# Mutating a minibinder against a DUF2732 family protein

The target is a DUF2732 family protein from Yersiniaceae.

Target sequence: MPTIGQDISNRAACASLKHALDLARREAQANAAVKFSSHLDRMATSMANQELSAVEIVELLRQDAEKWKNEGLSCVGCC

Starting binder sequence: SPKILEEKKEALKRIIKENVEDEKTKKELLKQADELFEEAEKGSPSMIINFIRGDAEIALAMAPGVAPKIGEILEIAADVIEEVAKMN

This is the structural model for those sequences.
């Protein structure tokens, strides 16, 4: 027969799992935003250093756009 | 073409409106988007660098939930840079 302590523990474990999954999802999304921002900053720096032209930047941005659209639709936070 | 830039500006603003809940942050980002496109219309060489960095700031402010929109923001940035390059 379950005790009051056992029932509370079971519900706390379930709530903790849902919270952990939601927190992991939010963390993965934040990590993706940081990686995106860092990537754009590196591209801007490369252009400022005259390592990349506008044509090359457009090509890289479009390649990245396809990657993020595909990965964002199937897996948040993946790189 | 000013029509293409206007379309891309509205697309970026729509992404901001859909993904940012804080009203103060939303207003700041919408203003930032307007400023980025005003600079893009000028066609200055520094516009490309500033546009890329401005989009990075917008994406960071939209986290979490921005991952599917990152691709759209990148596509908008590429289209704007390409259009500005055609104007010169």

All structures and binding outcomes described here come from computation, and none has been measured.

## Variant 1: Ala56His

What happens when histidine replaces Ala56 in helix 3 of the starting binder?

Prediction: Modelled affinity stays about the same, so the starting design remains the baseline. Ala56 rests against the target's Ser37 and Leu40. Histidine adds a hydrogen bond to Ser37 but leaves Leu40, and the binder's Arg53 loses its hydrogen bond to the target's Thr45. The gain and the losses may cancel.

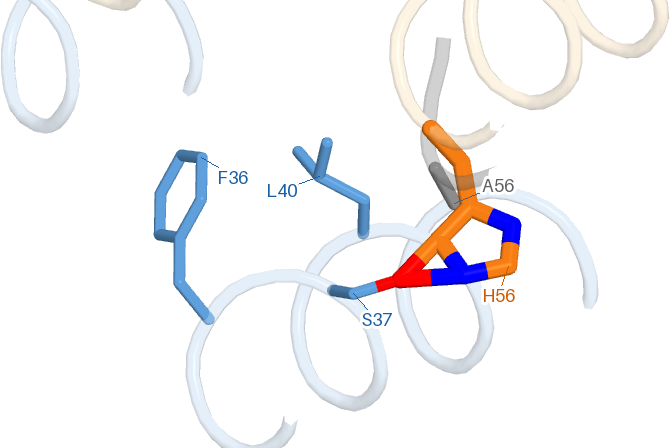
Ala56His, with the old side chain in gray, the new one in orange and the target's Phe36, Ser37 and Leu40 in blue. These views use one predicted model apiece and draw its polar contacts as dashes; the text follows the consensus of the predictions, so the two can differ.

## Variant 2: Ile70Met

How does the binder fare with methionine in place of Ile70, in helix 4?

Prediction: It is a better predicted binder, and Ile70Met enters the baseline. Methionine keeps isoleucine's contacts with the target's Phe36 and Trp68 and also reaches Ala32 and Ala33. Its longer, unbranched chain probably follows this nonpolar surface more closely. Elsewhere, the backbone of the binder's Ala56 gains a hydrogen bond to target Ser37 and binder Ile81 meets target Ile57, while binder Leu74 slips off target Leu40.

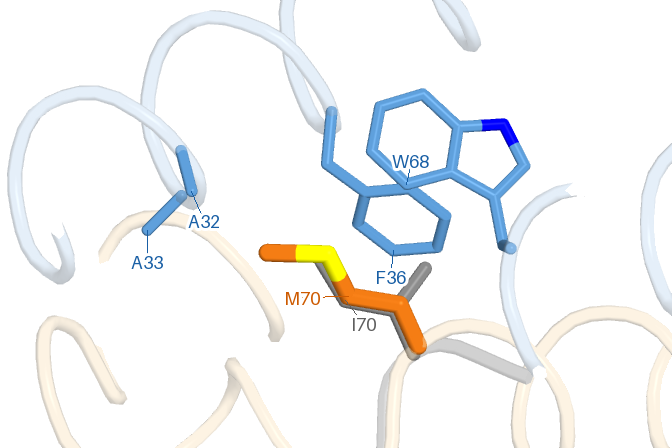
Ile70Met beside the target's Ala32, Ala33, Phe36 and Trp68.

## Variant 3: Glu75Tyr

Glu75 in the binder's helix 4 becomes tyrosine. What follows?

Prediction: Predicted affinity increases, and Glu75Tyr is carried forward. Glutamate touches the target's Ala65 and forms a salt bridge with Lys69. Tyrosine gives up that bridge, lies along the target's Arg62, Ala65 and Glu66, and hydrogen-bonds to Glu66. The benefit may come from offering Glu66 a partner in place of a like charge.

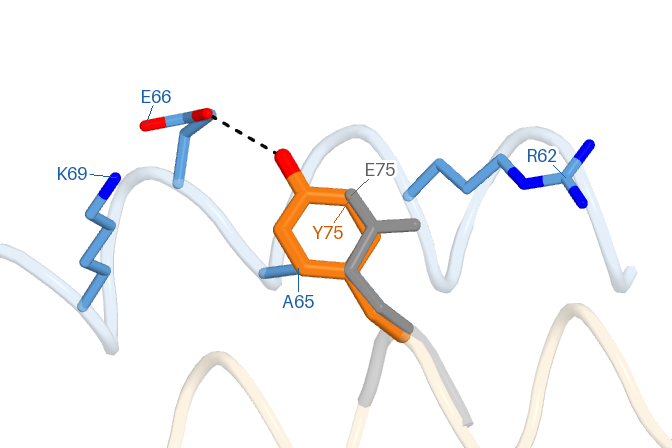
Glu75Tyr with the target's Arg62, Ala65, Glu66 and Lys69.

## Variant 4: Leu74Lys

With Ile70Met + Glu75Tyr as the baseline, what does lysine do at the binder's position 74?

Prediction: This variant is a far poorer predicted binder and is dropped. From helix 4, Leu74 nestles among the target's Phe36, Leu40, Asp64, Ala65 and Trp68. The lysine variant cannot be placed reliably on the target, so its contacts are unknown. A likely cause is the cost of burying a charge in a mostly hydrophobic pocket.

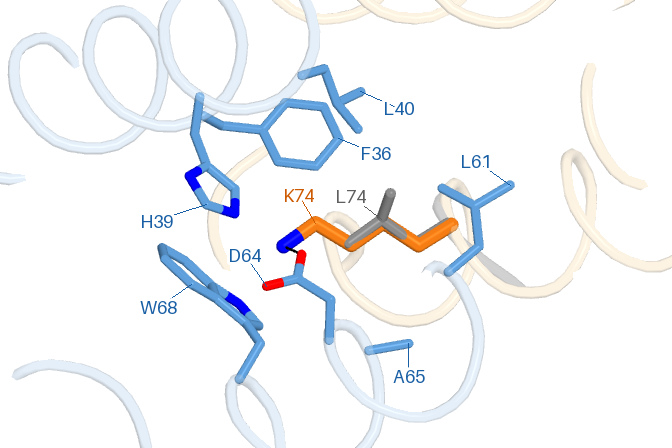
Leu74Lys among the target's Phe36, His39, Leu40, Leu61, Asp64, Ala65 and Trp68.

## Variant 5: Arg53Ile

What is the effect of exchanging Arg53, in the binder's helix 3, for isoleucine?

Prediction: Computed affinity decreases, and Arg53 stays. Arginine lies against the target's Ala44 and hydrogen-bonds to Thr45, whereas isoleucine keeps only Ala44. Neighbours shift too: binder Ile49 loses target Ala44, binder Ile52 loses target Leu61, and binder Ile48 trades target Ile57 for Met47. A branched, uncharged residue may be ill suited to this spot near the target's acidic Asp41.

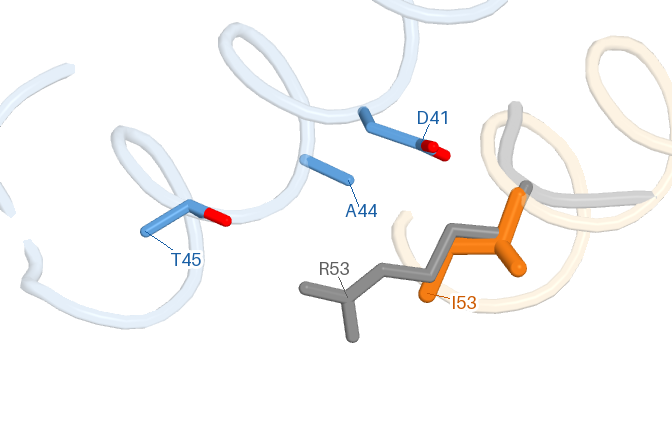
Arg53Ile facing the target's Asp41, Ala44 and Thr45.

## Variant 6: Asp79Leu

Leucine takes the place of Asp79 in helix 4. How does the binder respond?

Prediction: Its predicted affinity decreases sharply, so the baseline keeps Asp79. The aspartate forms a salt bridge with the target's Arg62. No trustworthy arrangement of the complex emerges with leucine, leaving no new contacts to compare. Plausibly, Arg62 needs a negative charge nearby, which a hydrocarbon side chain cannot supply.

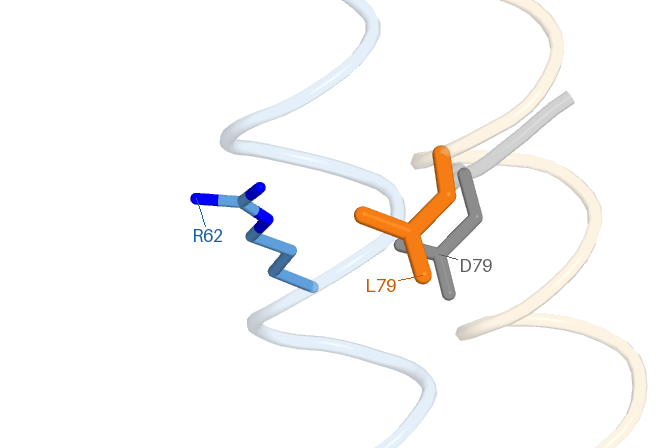
Asp79Leu opposite the target's Arg62.

## Variant 7: Leu60Lys

What if the binder's Leu60, in helix 3, becomes lysine?

Prediction: The variant is a comparable predicted binder, and the baseline stands. Leucine sits against the target's Val34 and Ser37, while lysine only grazes Ser37. This packing seems to contribute little, and the position may be open enough for the charge to remain in water.

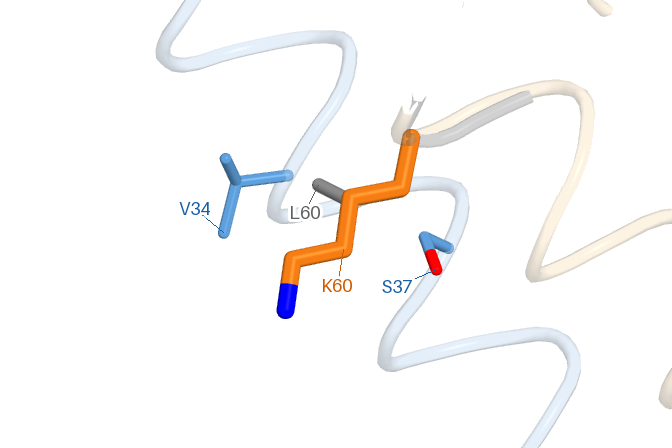
Leu60Lys near the target's Val34 and Ser37.

## Variant 8: Glu82Tyr

How does tyrosine compare with glutamate at position 82 of the binder's helix 4?

Prediction: Expected affinity is essentially unchanged, and Glu82 is retained. Its salt bridge with the target's Arg62 gives way to faint tyrosine contacts with Val58 and Arg62. That bridge appears dispensable, perhaps because the binder's Asp79 is still available to the same arginine.

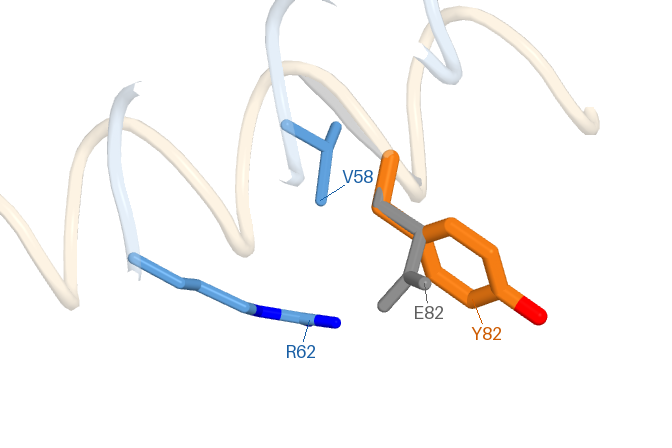
Glu82Tyr alongside the target's Val58 and Arg62.

## Variant 9: Tyr75Arg

What comes of changing the binder's Tyr75 to arginine?

Prediction: Predicted affinity holds roughly level, so tyrosine stays. Arginine gives up the ring's packing along the target's Arg62, Ala65 and Glu66, but replaces the hydrogen bond to Glu66 with a salt bridge. These very different side chains both engage Glu66, which supports the idea that pairing with it is what matters here.

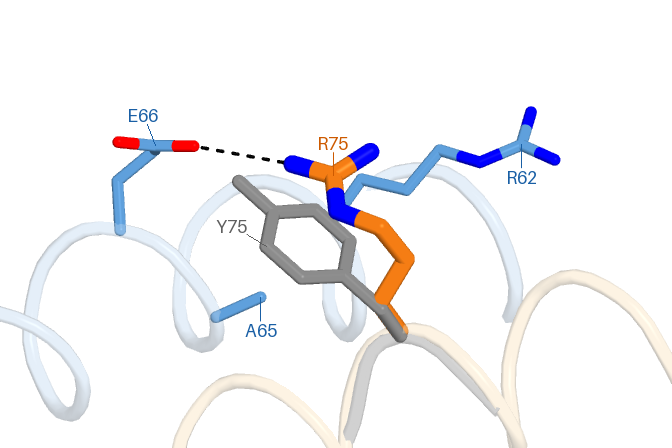
Tyr75Arg with the target's Arg62, Ala65 and Glu66.

## Variant 10: Asp55Trp

Tryptophan replaces Asp55 in the binder's helix 3. What is the result?

Prediction: The result is a poorer predicted binder, which is set aside. Aspartate only brushes the target's Leu40, and tryptophan does no more despite its size. Meanwhile the binder's Ile52 loses contact with target Leu61, although binder Glu82 gains contact with target Val58. The large ring may unsettle nearby packing without finding a pocket of its own.

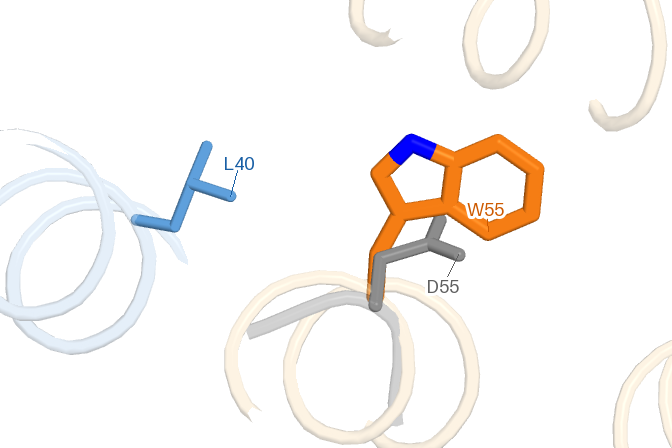
Asp55Trp next to the target's Leu40.

## Variant 11: Pro68Tyr

What does tyrosine do in place of Pro68, in the loop before the binder's helix 4?

Prediction: Modelled affinity decreases, and proline is kept. Pro68 skims the target's Gly72, and tyrosine makes only glancing contact with Trp68, Lys69 and Gly72. The binder's Met70 gains contact with target Ala33, but its loop residues Pro64, Val66 and Ala67 lose the target's Ala30, Ala33 and Gln29, respectively. Proline's rigid backbone probably helps hold that loop in position.

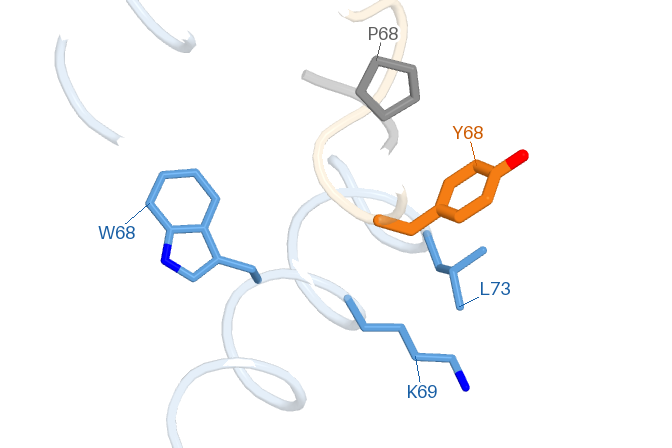
Pro68Tyr, with the old binder laid onto the new pose, beside the target's Trp68, Lys69 and Leu73.

## Variant 12: Leu60Phe

How does the binder fare with phenylalanine instead of Leu60?

Prediction: It is neither a better nor a poorer predicted binder, and Leu60 remains. Phenylalanine meets the same target residues as leucine, Val34 and Ser37, so the extra bulk reaches no new partner. Together with the lysine variant, this suggests a tolerant position.

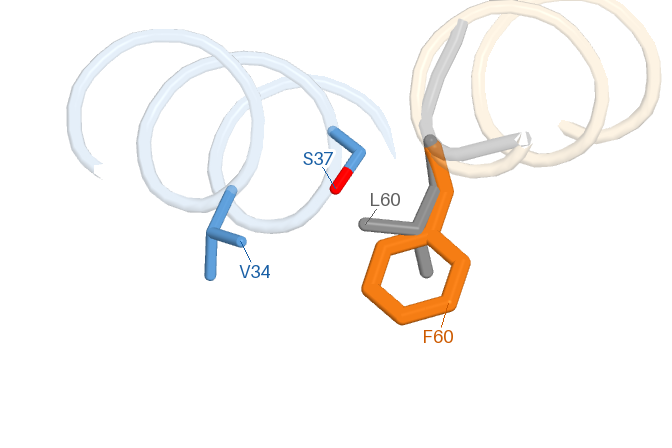
Leu60Phe by the target's Val34 and Ser37.

## Variant 13: Arg53Thr

What happens when the binder's Arg53 becomes threonine?

Prediction: Predicted affinity decreases, so the mutation is left out. Where arginine contacts the target's Ala44 and hydrogen-bonds to Thr45, threonine scarcely reaches Asp41 and Ala44. Like isoleucine, it is shorter, uncharged and branched close to the backbone, and any of these shared features could account for the loss.

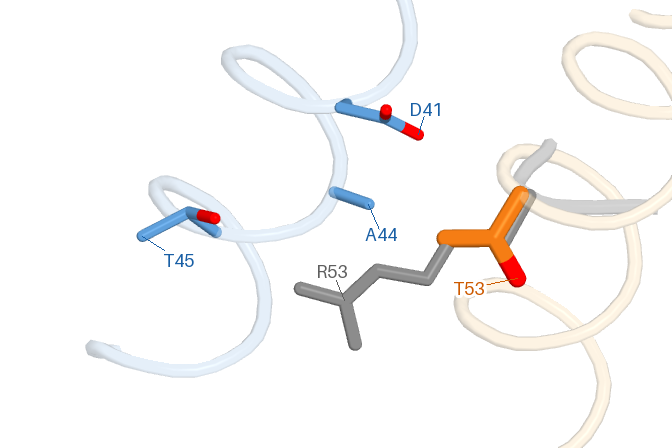
Arg53Thr across from the target's Asp41, Ala44 and Thr45.

## Variant 14: Asp79Glu

What is the effect of lengthening the binder's Asp79 to glutamate?

Prediction: Computed affinity hardly moves, and the baseline keeps aspartate. The salt bridge with the target's Arg62 fades to a marginal contact, and the binder's Ala78 also loses touch with that arginine. Set against the leucine variant, this suggests that an acidic or polar group near Arg62 matters more than an exact bridge geometry.

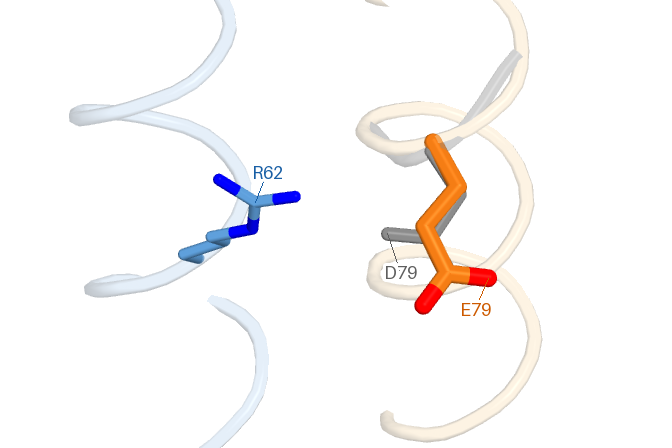
Asp79Glu near the target's Arg62.

## Variant 15: Ile48Pro

Proline replaces Ile48, early in the binder's helix 3. How does this variant compare?

Prediction: It is a better predicted binder, and Ile48Pro joins the baseline. Isoleucine contacts the target's Ala54 and Ile57, while proline keeps only Ile57. Farther away, the binder's Glu82 settles against target Val58. These contacts do not readily explain the gain. Proline is often well accommodated in a helix's first turn, so it may help by steadying the backbone.

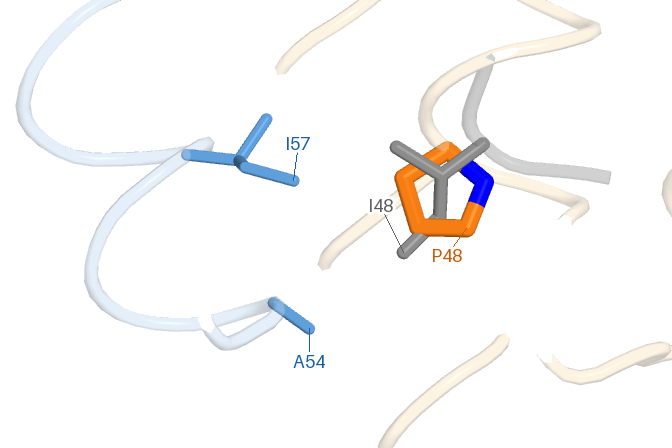
Ile48Pro with the target's Ala54 and Ile57.

## Variant 16: Glu82Asp

On the Ile48Pro + Ile70Met + Glu75Tyr baseline, what does shortening Glu82 to aspartate do?

Prediction: Expected affinity is much the same, and Glu82 stays. Both acids touch the target's Val58 and form a salt bridge with Arg62. The shorter side chain apparently has enough reach to do the same job.

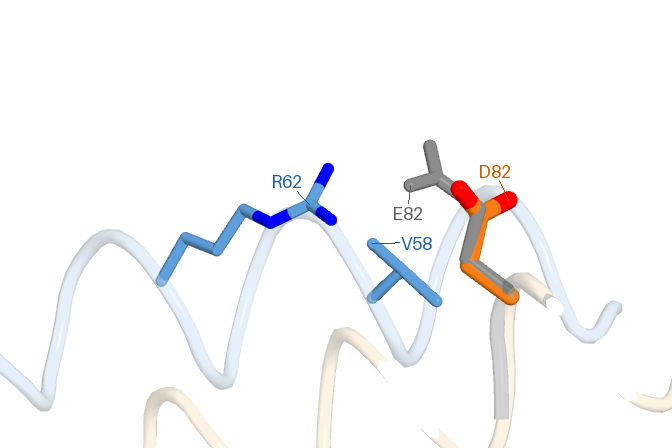
Glu82Asp beside the target's Val58 and Arg62.

## Variant 17: Arg53Lys

What follows when lysine replaces the binder's Arg53?

Prediction: The variant is a similar predicted binder, and arginine is retained. Lysine keeps the contact with the target's Ala44 but lacks the hydrogen bond to Thr45, so that bond seems inessential. Unlike isoleucine and threonine, lysine and arginine are both long, flexible and positive, which may suit the surface around the target's Asp41.

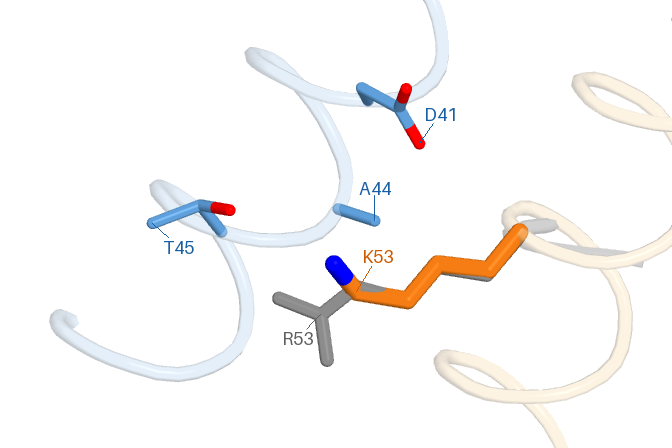
Arg53Lys with the target's Asp41, Ala44 and Thr45.

## The final design: Ile48Pro + Ile70Met + Glu75Tyr

The best design overall carries these three mutations. It is a far better predicted binder than the starting design, and its interface is modelled with confidence.

Final binder sequence: SPKILEEKKEALKRIIKENVEDEKTKKELLKQADELFEEAEKGSPSMPINFIRGDAEIALAMAPGVAPKMGEILYIAADVIEEVAKMN

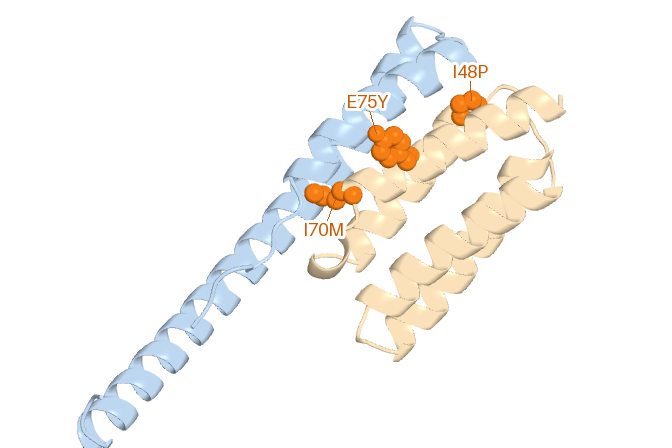
The whole final complex, with the target in pale blue, the binder in pale orange and the side chains that differ from the start as orange spheres.

## What this target wants from a binder

The predictions favor a largely hydrophobic face on the binder's helices 3 and 4. Leu74 fills the pocket formed around the target's Phe36, Leu40 and Trp68, and methionine at binder position 70 suits the adjoining surface better than isoleucine. The binder's Ile49, Ile52, Ala78 and Ile81 extend this face, though no variant tests them. Proline is favored at binder position 48 and in the loop at 68, possibly for its effect on backbone shape.

Among the binder's polar positions, the predictions favor an acid at 79 near target Arg62, tyrosine or arginine at 75 to pair with target Glu66, and a long, positive side chain at 53. Binder positions 56, 60 and 82 accept the substitutions tried with little change in predicted affinity.

The mutations most to avoid are lysine at binder position 74 and leucine at 79, which lower predicted affinity sharply. The predictions also disfavor short, branched residues at 53, tryptophan at 55 and tyrosine at 68, where the added aromatic bulk of the last two finds almost no target surface to rest on.